The surface this binder covers, on a CENP-V/GFA domain-containing protein from Alphaproteobacteria, has three parts: strands bearing nonpolar side chains, a set of more polar loops, and a helix near the end of the chain. The binder is a 67-residue, three-helix miniprotein that lays its second helix across this surface, flanked by the other two.

The target reads: MNRKYKGQCHCNTIRFDFFCDESVVLLECNCSICLPYRYLHLIVENEKFNLKCNANKLISYKFKTKVADHLFCMNCGIKSFYKPASHPNSVSINYYSIIKPPKIKKILLFDGKNWEQAVKDLEKSN

The starting binder reads: GERARLERLARRAAELSERRHRRGALSEERALVVFMALDRAMPEARTPERARRVVEIIERVLRRLEQ

Structure prediction before any mutation:
Amino acid sequence: MNRKYKGQCHCNTIRFDFFCDESVVLLECNCSICLPYRYLHLIVENEKFNLKCNANKLISYKFKTKVADHLFCMNCGIKSFYKPASHPNSVSINYYSIIKPPKIKKILLFDGKNWEQAVKDLEKSN
Amino acid sequence: GERARLERLARRAAELSERRHRRGALSEERALVVFMALDRAMPEARTPERARRVVEIIERVLRRLEQ
């Protein structure tokens, strides 16, 4: 069922709510930008996501090619969500930033260190 | 430039993936893998040819899943 959830950074300066199913499939990547935070991706449609604080409380970091906008709390440094450039209608939310989070149906592991092989495997599996 | 073209190709593949998923032709798990592959390929492409090849493979897979 589609339910409303809330999320925040550690210090509560960054606050947001969103809608998703009460049981979700998540994705974890071992790449250099994801692994240090143990970032656990919950992907929602942008229209289902609402920032509940002033956006000027976020610090922007554009990794390498500057296409993805990684957003951190200016006070405590936590990255609770980011906006992927390849999917402008989506927001990635860090599952661990959600208060009373949805149940985890499954966690997919993506080998971001060997992403070329992961893509080739996608072609084979279908 | 060439980087801008790759961004447009990745967005097109992302739109295709989203459409297939909404229509029931692409599972949530596969849609998430496509999401991460596109999100990862863009910043990690040291050569545009490698990034373009990744996007082309994804588009080819998605086109086979017509509904």

All structures and binding effects here are computed, not measured, and could be mistaken. Every change is made in the binder, and each variant is compared with its parent, the best design up to that point.

Should Glu28Tyr/Ala41Gln be avoided? Yes, predicted binding drops sharply. In the parent's second helix, Glu28 rests on the target's Val25 and Ala41 on its Trp115. The variant cannot be placed reliably, so its contacts are unknown. Glutamine may be too large and polar for alanine's spot against the tryptophan ring, but the tyrosine could also be responsible.

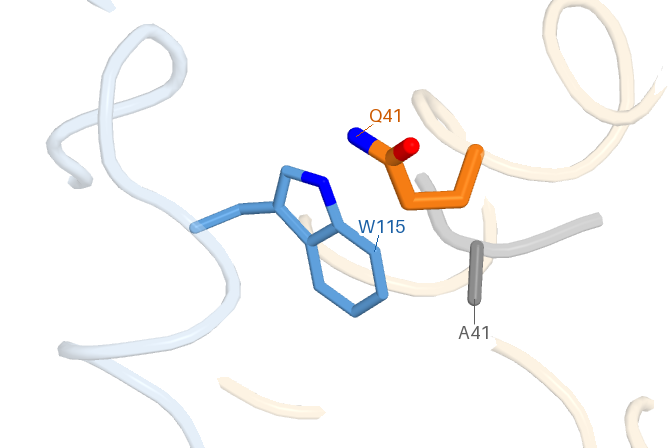
Ala41Gln beside the target's Trp115, with the old side chain gray, the new one orange and target residues blue. Throughout, dashed lines are the polar contacts of just the one model drawn; the discussion ignores those that don't recur across predictions.

Is Arg30Leu/Leu32Ile/Ala37Phe predicted to strengthen or weaken binding? To weaken it greatly, leaving no dependable arrangement of the two chains. Leucine cannot replace the hydrogen bonds from Arg30 to the target's Ser125 and Leu122 backbone. Isoleucine reshapes a side chain nestled among the target's Val25, Ile43 and Leu108, and phenylalanine adds bulk where Ala37 already meets the target's Phe110. Any of these might explain the loss.

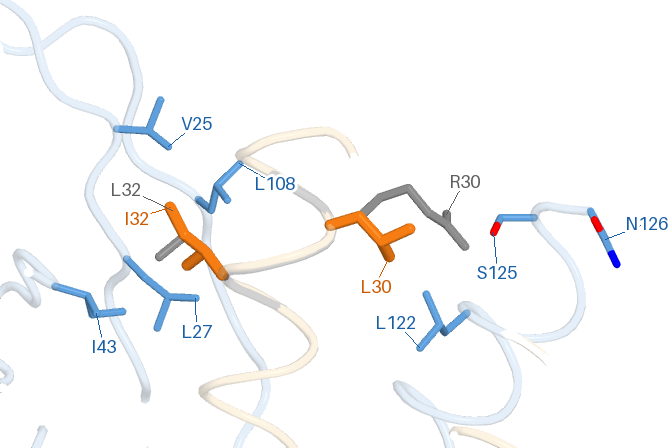
Leu32Ile and Arg30Leu with the target's Val25, Ile43, Leu108, Leu122 and Ser125.

Would passing over Ala10Thr/Phe35Gln/Asp39Ser mean missing a better binder? No, predicted binding declines, and the variant's position on the target is uncertain. Ala10, in the first helix, only grazes the target. The likelier costs are losing the Phe35 ring, which lies against the target's Ile43, Pro84 and His87, and shortening Asp39, which hydrogen-bonds to its Tyr82.

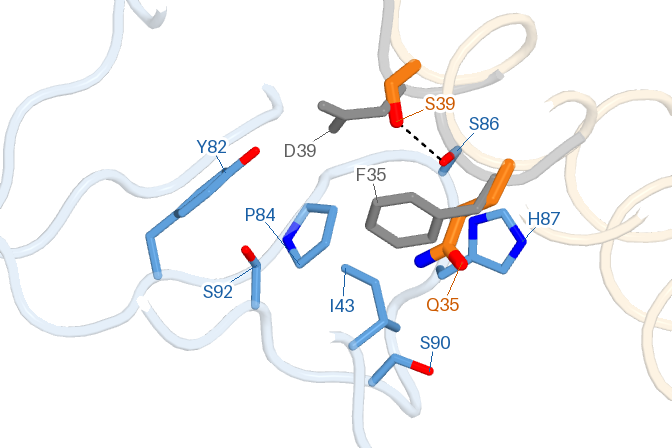
Phe35Gln and Asp39Ser with the target's Ile43, Tyr82, Pro84 and His87.

Is binding gained or reduced with Ala10Glu/Arg40Glu/Ile58Leu? Much reduced, in the prediction. The parent's Arg40 lies along the target's Cys31 and Trp115, while Ile58, in the third helix, touches its Val119. Glutamate at 40 reverses the charge and offers less hydrocarbon to the tryptophan. That is a plausible cost, though no trustworthy model of the complex shows it.

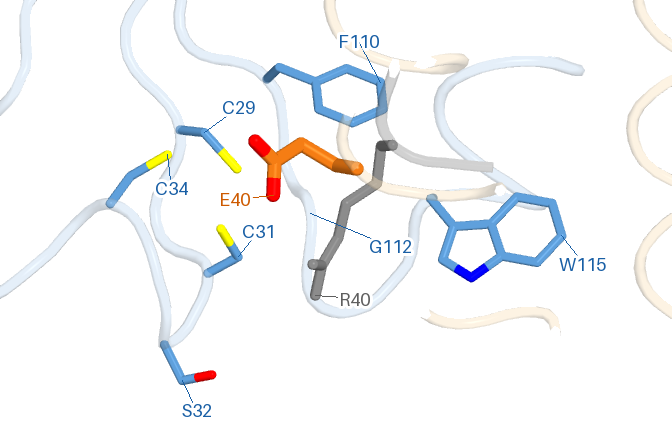
Arg40Glu near the target's Cys31, Phe110 and Trp115.

Will the target be bound less tightly after Glu18Gln/Ala37Ile/Asp39Glu? No, more tightly, by prediction. Glu18 hardly reached the target, whereas Gln18 leans on its His87 and hydrogen-bonds to Ser90. Ile37 keeps alanine's contact with the target's Phe110 and extends to Ala118 and Val119, a suitably nonpolar patch.

Glu39, one carbon longer than aspartate, gives up the target's Tyr82 for the nearby loop, touching Pro84 and Ala85 and hydrogen-bonding to the Ala85 and Ser86 backbone and the Ser86 side chain. Backbone NH groups and hydroxyls are natural partners for a carboxylate. The credit cannot be divided, and all three changes pass into the new parent.

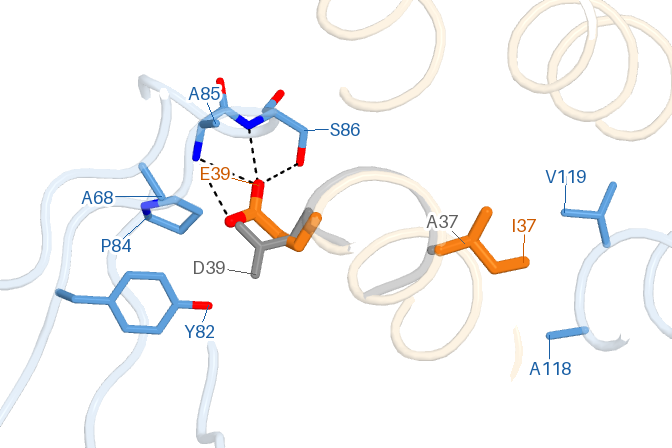
Asp39Glu and Ala37Ile with the target's Tyr82, Pro84, Ala85, Ser86, Ala118 and Val119.

Were the binder to carry Phe35Tyr/Ile57Val, how would it fare? Worse than the parent, the prediction says. Tyr35 keeps the ring's contacts and adds hydrogen bonds to the target's His41 and Tyr82. The smaller Val57 still meets the target's Trp115 and Val119 but loses Glu116, and the binder's Arg40 loses a hydrogen bond to the target's Gly112 backbone. Perhaps the new bonds do not repay burying a hydroxyl, or perhaps the thinner packing matters more.

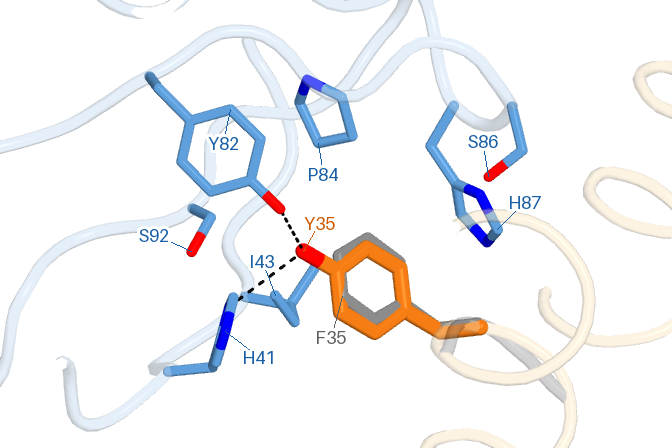
Phe35Tyr among the target's His41, Ile43, Tyr82, Pro84 and His87.

Should Arg11Ala/Glu39Ala/Pro43Glu be avoided? Yes, binding is expected to drop. Ala11 no longer reaches the target's Pro88, and Ala39 forfeits all of glutamate's hydrogen bonds to the target loop. Pro43 sat against the target's Lys64, but Glu43 only brushes that region and forms no salt bridge. All three sites lose contact, so the blame may be shared.

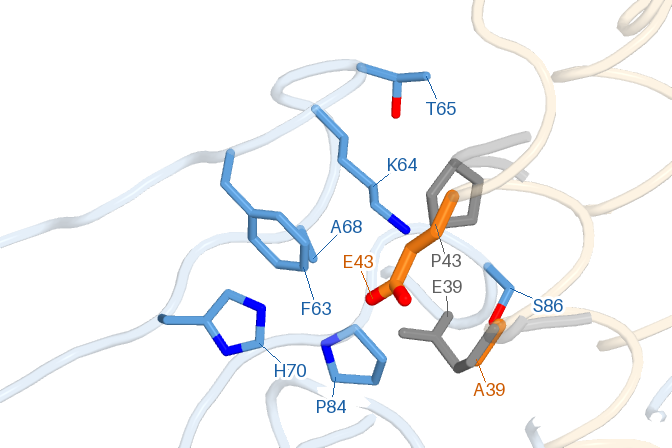
Glu39Ala and Pro43Glu with the target's Lys64, Thr65, Pro84 and Ser86.

Does Leu32Arg/Phe35Tyr/Leu38Lys strengthen or weaken binding? It is predicted to weaken it severely, and no convincing complex emerges. The parent's Leu32 sits among the target's Val25, Leu26, Leu27, Ile43 and Leu108, a greasy site where a buried arginine would probably be costly. Tyrosine returns at 35, and lysine adds another charge where Leu38 touched the target's Ser86, so arginine is only a suspect.

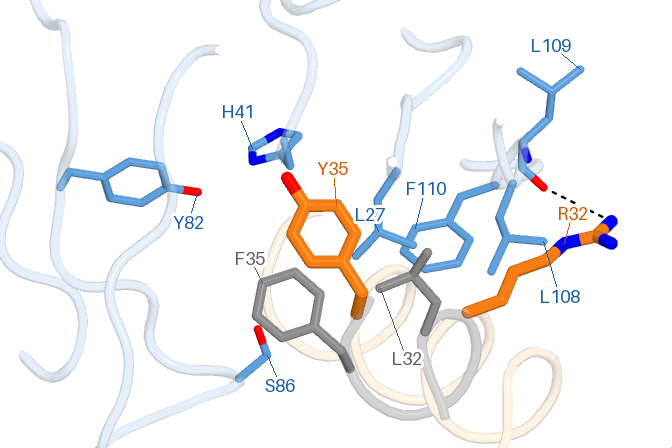
Phe35Tyr and Leu32Arg with the target's Leu27, His41, Tyr82 and Leu108.

Would skipping Leu32Phe/Ile37Tyr/Ile57Tyr cost us a better binder? No, predicted binding falls steeply. Three aliphatic side chains become aromatic: one on the target's strands, one against its Phe110, Ala118 and Val119, and one on its helix at Trp115. Where the variant sits is unresolved, but rigid rings may be too big for spaces that leucine and isoleucine already fill.

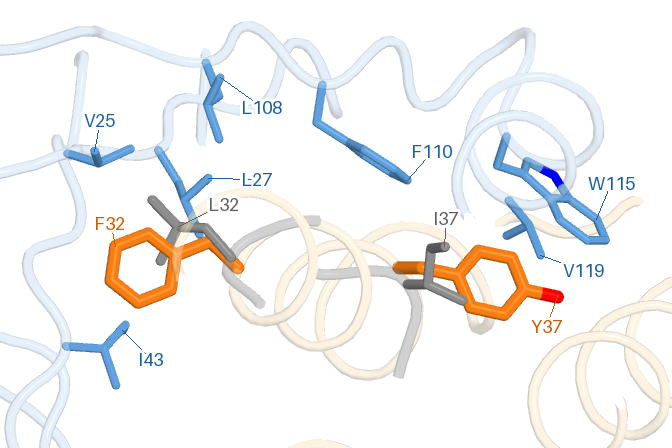
Leu32Phe and Ile37Tyr with the target's Val25, Leu27, Leu108, Phe110 and Val119.

Is binding gained or reduced with Ala10His/Glu39Gln/Arg60Phe? The calculation has it heavily reduced, with no reliable fit to inspect. Glutamine keeps the length of Glu39 but lacks the charge that probably strengthens its bonds to the target loop. Phenylalanine cannot make the salt bridge from Arg60 to the target's Glu123, and histidine adds bulk near its Ser86. These effects cannot be separated.

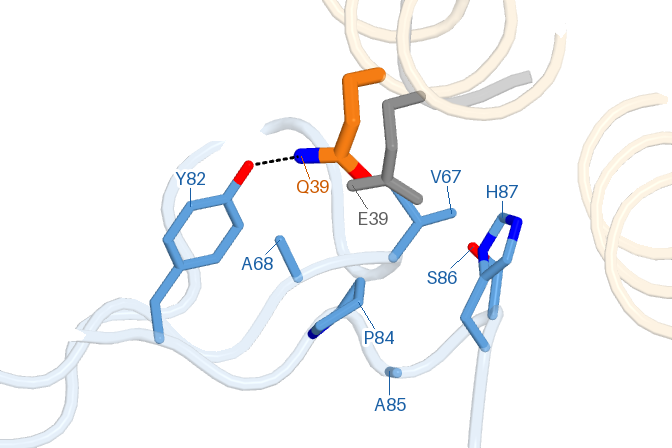
Glu39Gln beside the target's Pro84, Ala85, Ser86 and His87.

Will the target be held less tightly after Glu28Met/Phe35Trp/Arg60Gln? Yes, less tightly in the model. Met28 touches the target's Val25 just as glutamate did. Trp35 keeps the ring's contacts, reaches the target's Ser92 and hydrogen-bonds to His87 and Ser90, but the binder's Gln18 loses those last two partners. Gln60 also gives up the salt bridge to the target's Glu123. The larger ring may merely displace a useful neighbor.

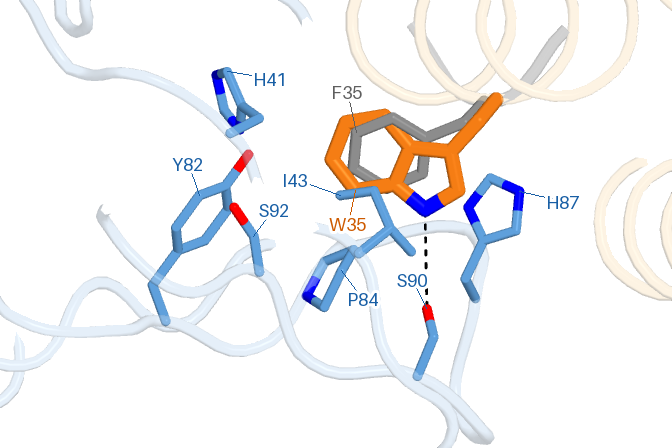
Phe35Trp among the target's His41, Ile43, His87, Ser90 and Ser92.

How would a binder carrying Glu7Leu/Ala14Gly/Met42Leu compare with the parent? It is predicted to do better. Glu7 scarcely met the target's Val67, while Leu7 settles on its Ala85. Leu42 keeps methionine's contact with that alanine, picks up the target's Val67 and makes a backbone hydrogen bond to Thr65.

Gly14 mostly lets go of the target's His87, yet the binder's Arg11 now hydrogen-bonds to the target's Ala85 backbone. Possibly the leucines shelter a small nonpolar patch while glycine lets the first helix shift. All three changes are carried forward.

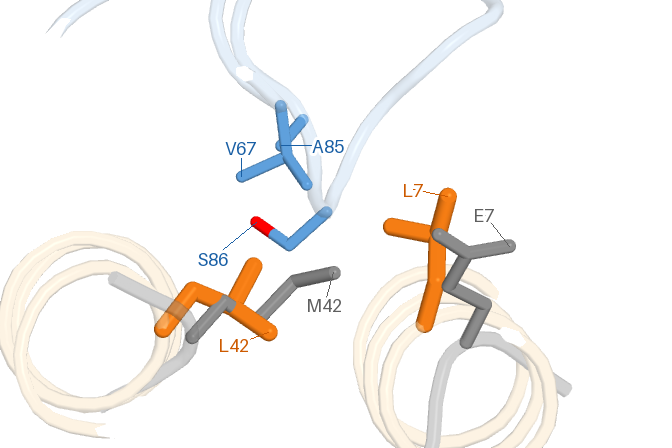
Met42Leu and Glu7Leu with the target's Val67, Ala85 and Ser86.

Should Arg46His/Arg64Lys be avoided? Not necessarily; the predicted effect is about neutral. In the binder's loop, His46 removes a positive charge near the target's Lys64, but also the packing against it. In the third helix, lysine keeps arginine's contacts with the target's Leu122, Glu123 and Ser125, minus the hydrogen bond to the Leu122 backbone. Small gains and losses may cancel, and the parent stays.

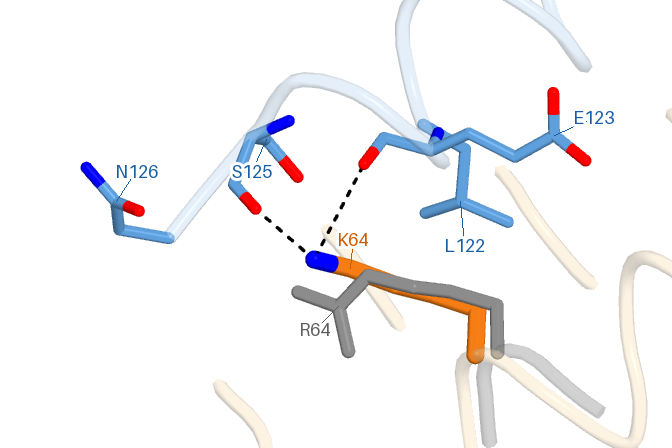
Arg64Lys with the target's Leu122, Glu123, Ser125 and Asn126.

Is Pro43Ala/Val54Ile expected to strengthen or weaken binding? To strengthen it. Val54 has no steady partner in this parent, and the extra carbon of Ile54 reaches the target's Trp115. Ala43 touches the target's Lys64 less than proline did, and a few contacts elsewhere fade, so contacts explain the gain only partly. Alanine may suit the second helix better, since proline lacks a backbone NH. Both changes join the parent.

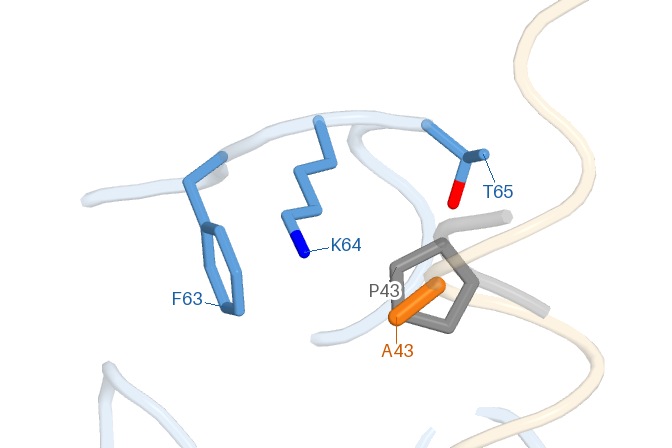
Pro43Ala near the target's Phe63, Lys64 and Thr65.

Would leaving out Arg40Met/Val55Arg/Glu66Gln mean overlooking a better binder? No, predicted binding is about the same, so the parent is kept. Positions 55 and 66, in the third helix, make no lasting target contact before or after. Met40 lies against the target's Cys31, Gly112 and Trp115, as arginine did. This suggests that a long hydrocarbon stretch matters more here than positive charge, which also fits the earlier loss with glutamate.

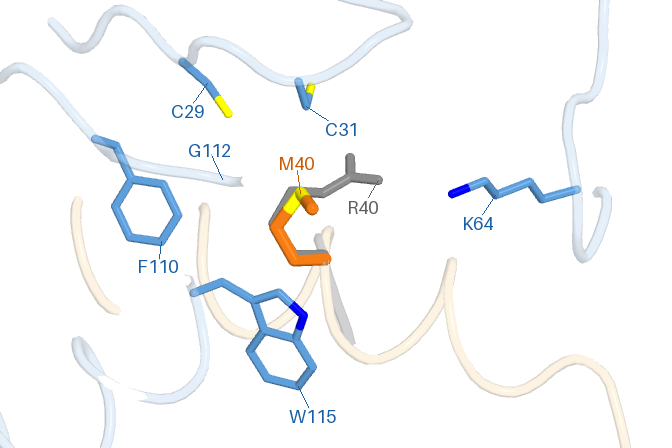
Arg40Met with the target's Cys31, Gly112 and Trp115.

Is binding gained or reduced with Glu39Asp/Ala43Glu/Glu44Ile? Reduced, according to the prediction. Glu43 gains contact with the target's Phe63 and Ile44 with its Trp115, where the old side chains made only glancing contacts. Asp39, however, returns to the target's Tyr82 and abandons the loop hydrogen bonds. Lost reach is a likely cause, although glutamate at 43 has now appeared in two weaker variants as well.

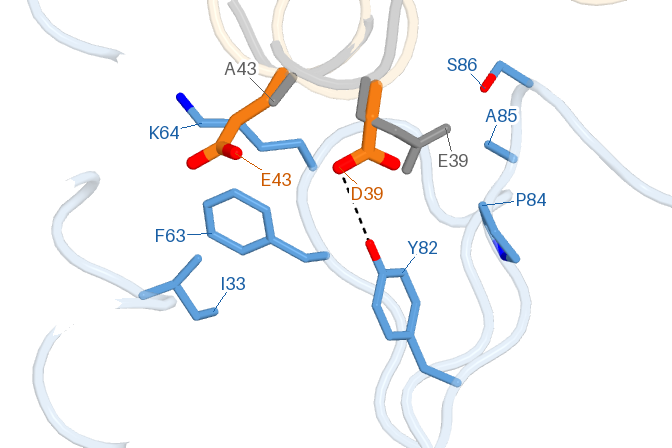
Glu39Asp and Ala43Glu with the target's Phe63, Tyr82, Pro84, Ala85 and Ser86.

The best design overall carries Glu7Leu/Ala14Gly/Glu18Gln/Ala37Ile/Asp39Glu/Met42Leu/Pro43Ala/Val54Ile. It is predicted to bind far better than the start, with a confidently modelled interface.

Its sequence reads: GERARLLRLARRAGELSQRRHRRGALSEERALVVFMILERALAEARTPERARRIVEIIERVLRRLEQ

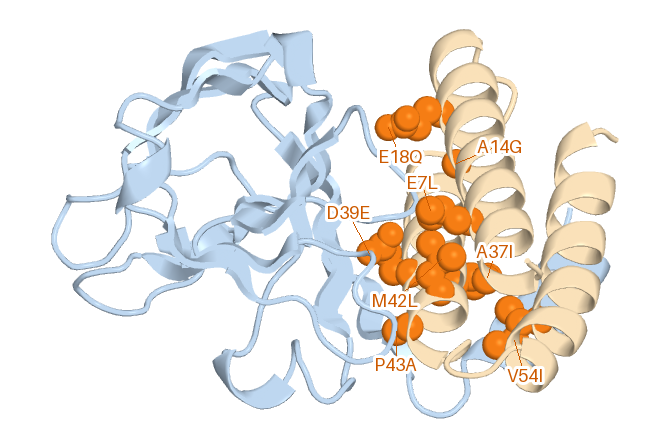
The whole final complex, with the target pale blue, the binder pale orange and side chains that differ from the start as orange spheres.

What, then, does this target want? The predictions favor a second helix with fitted nonpolar side chains: Leu32 and Met36 on the target's strands, Phe35 between its Ile43 and Pro84, and Ile37 spanning its Phe110 and Val119. Around the target's Trp115 they favor a small residue at binder position 41, arginine or methionine at 40, and isoleucine at 54 and 57.

At the target loop holding Ala85 and Ser86, they favor glutamate at binder position 39, long enough to reach the backbone, supported by Arg11, Gln18 and Leu42. At the rim, the binder's Glu29 pairs with the target's Lys106, and its Arg60 with the target's Glu123.

The predictions disfavor charge at 32, large rings at 32, 37 and 57, replacing Phe35, shortening or neutralizing Glu39, glutamate at 40 or 43, and losing Arg60. Since every variant combines changes, these remain inferences, and extra hydrogen bonds alone do not guarantee a better predicted binder.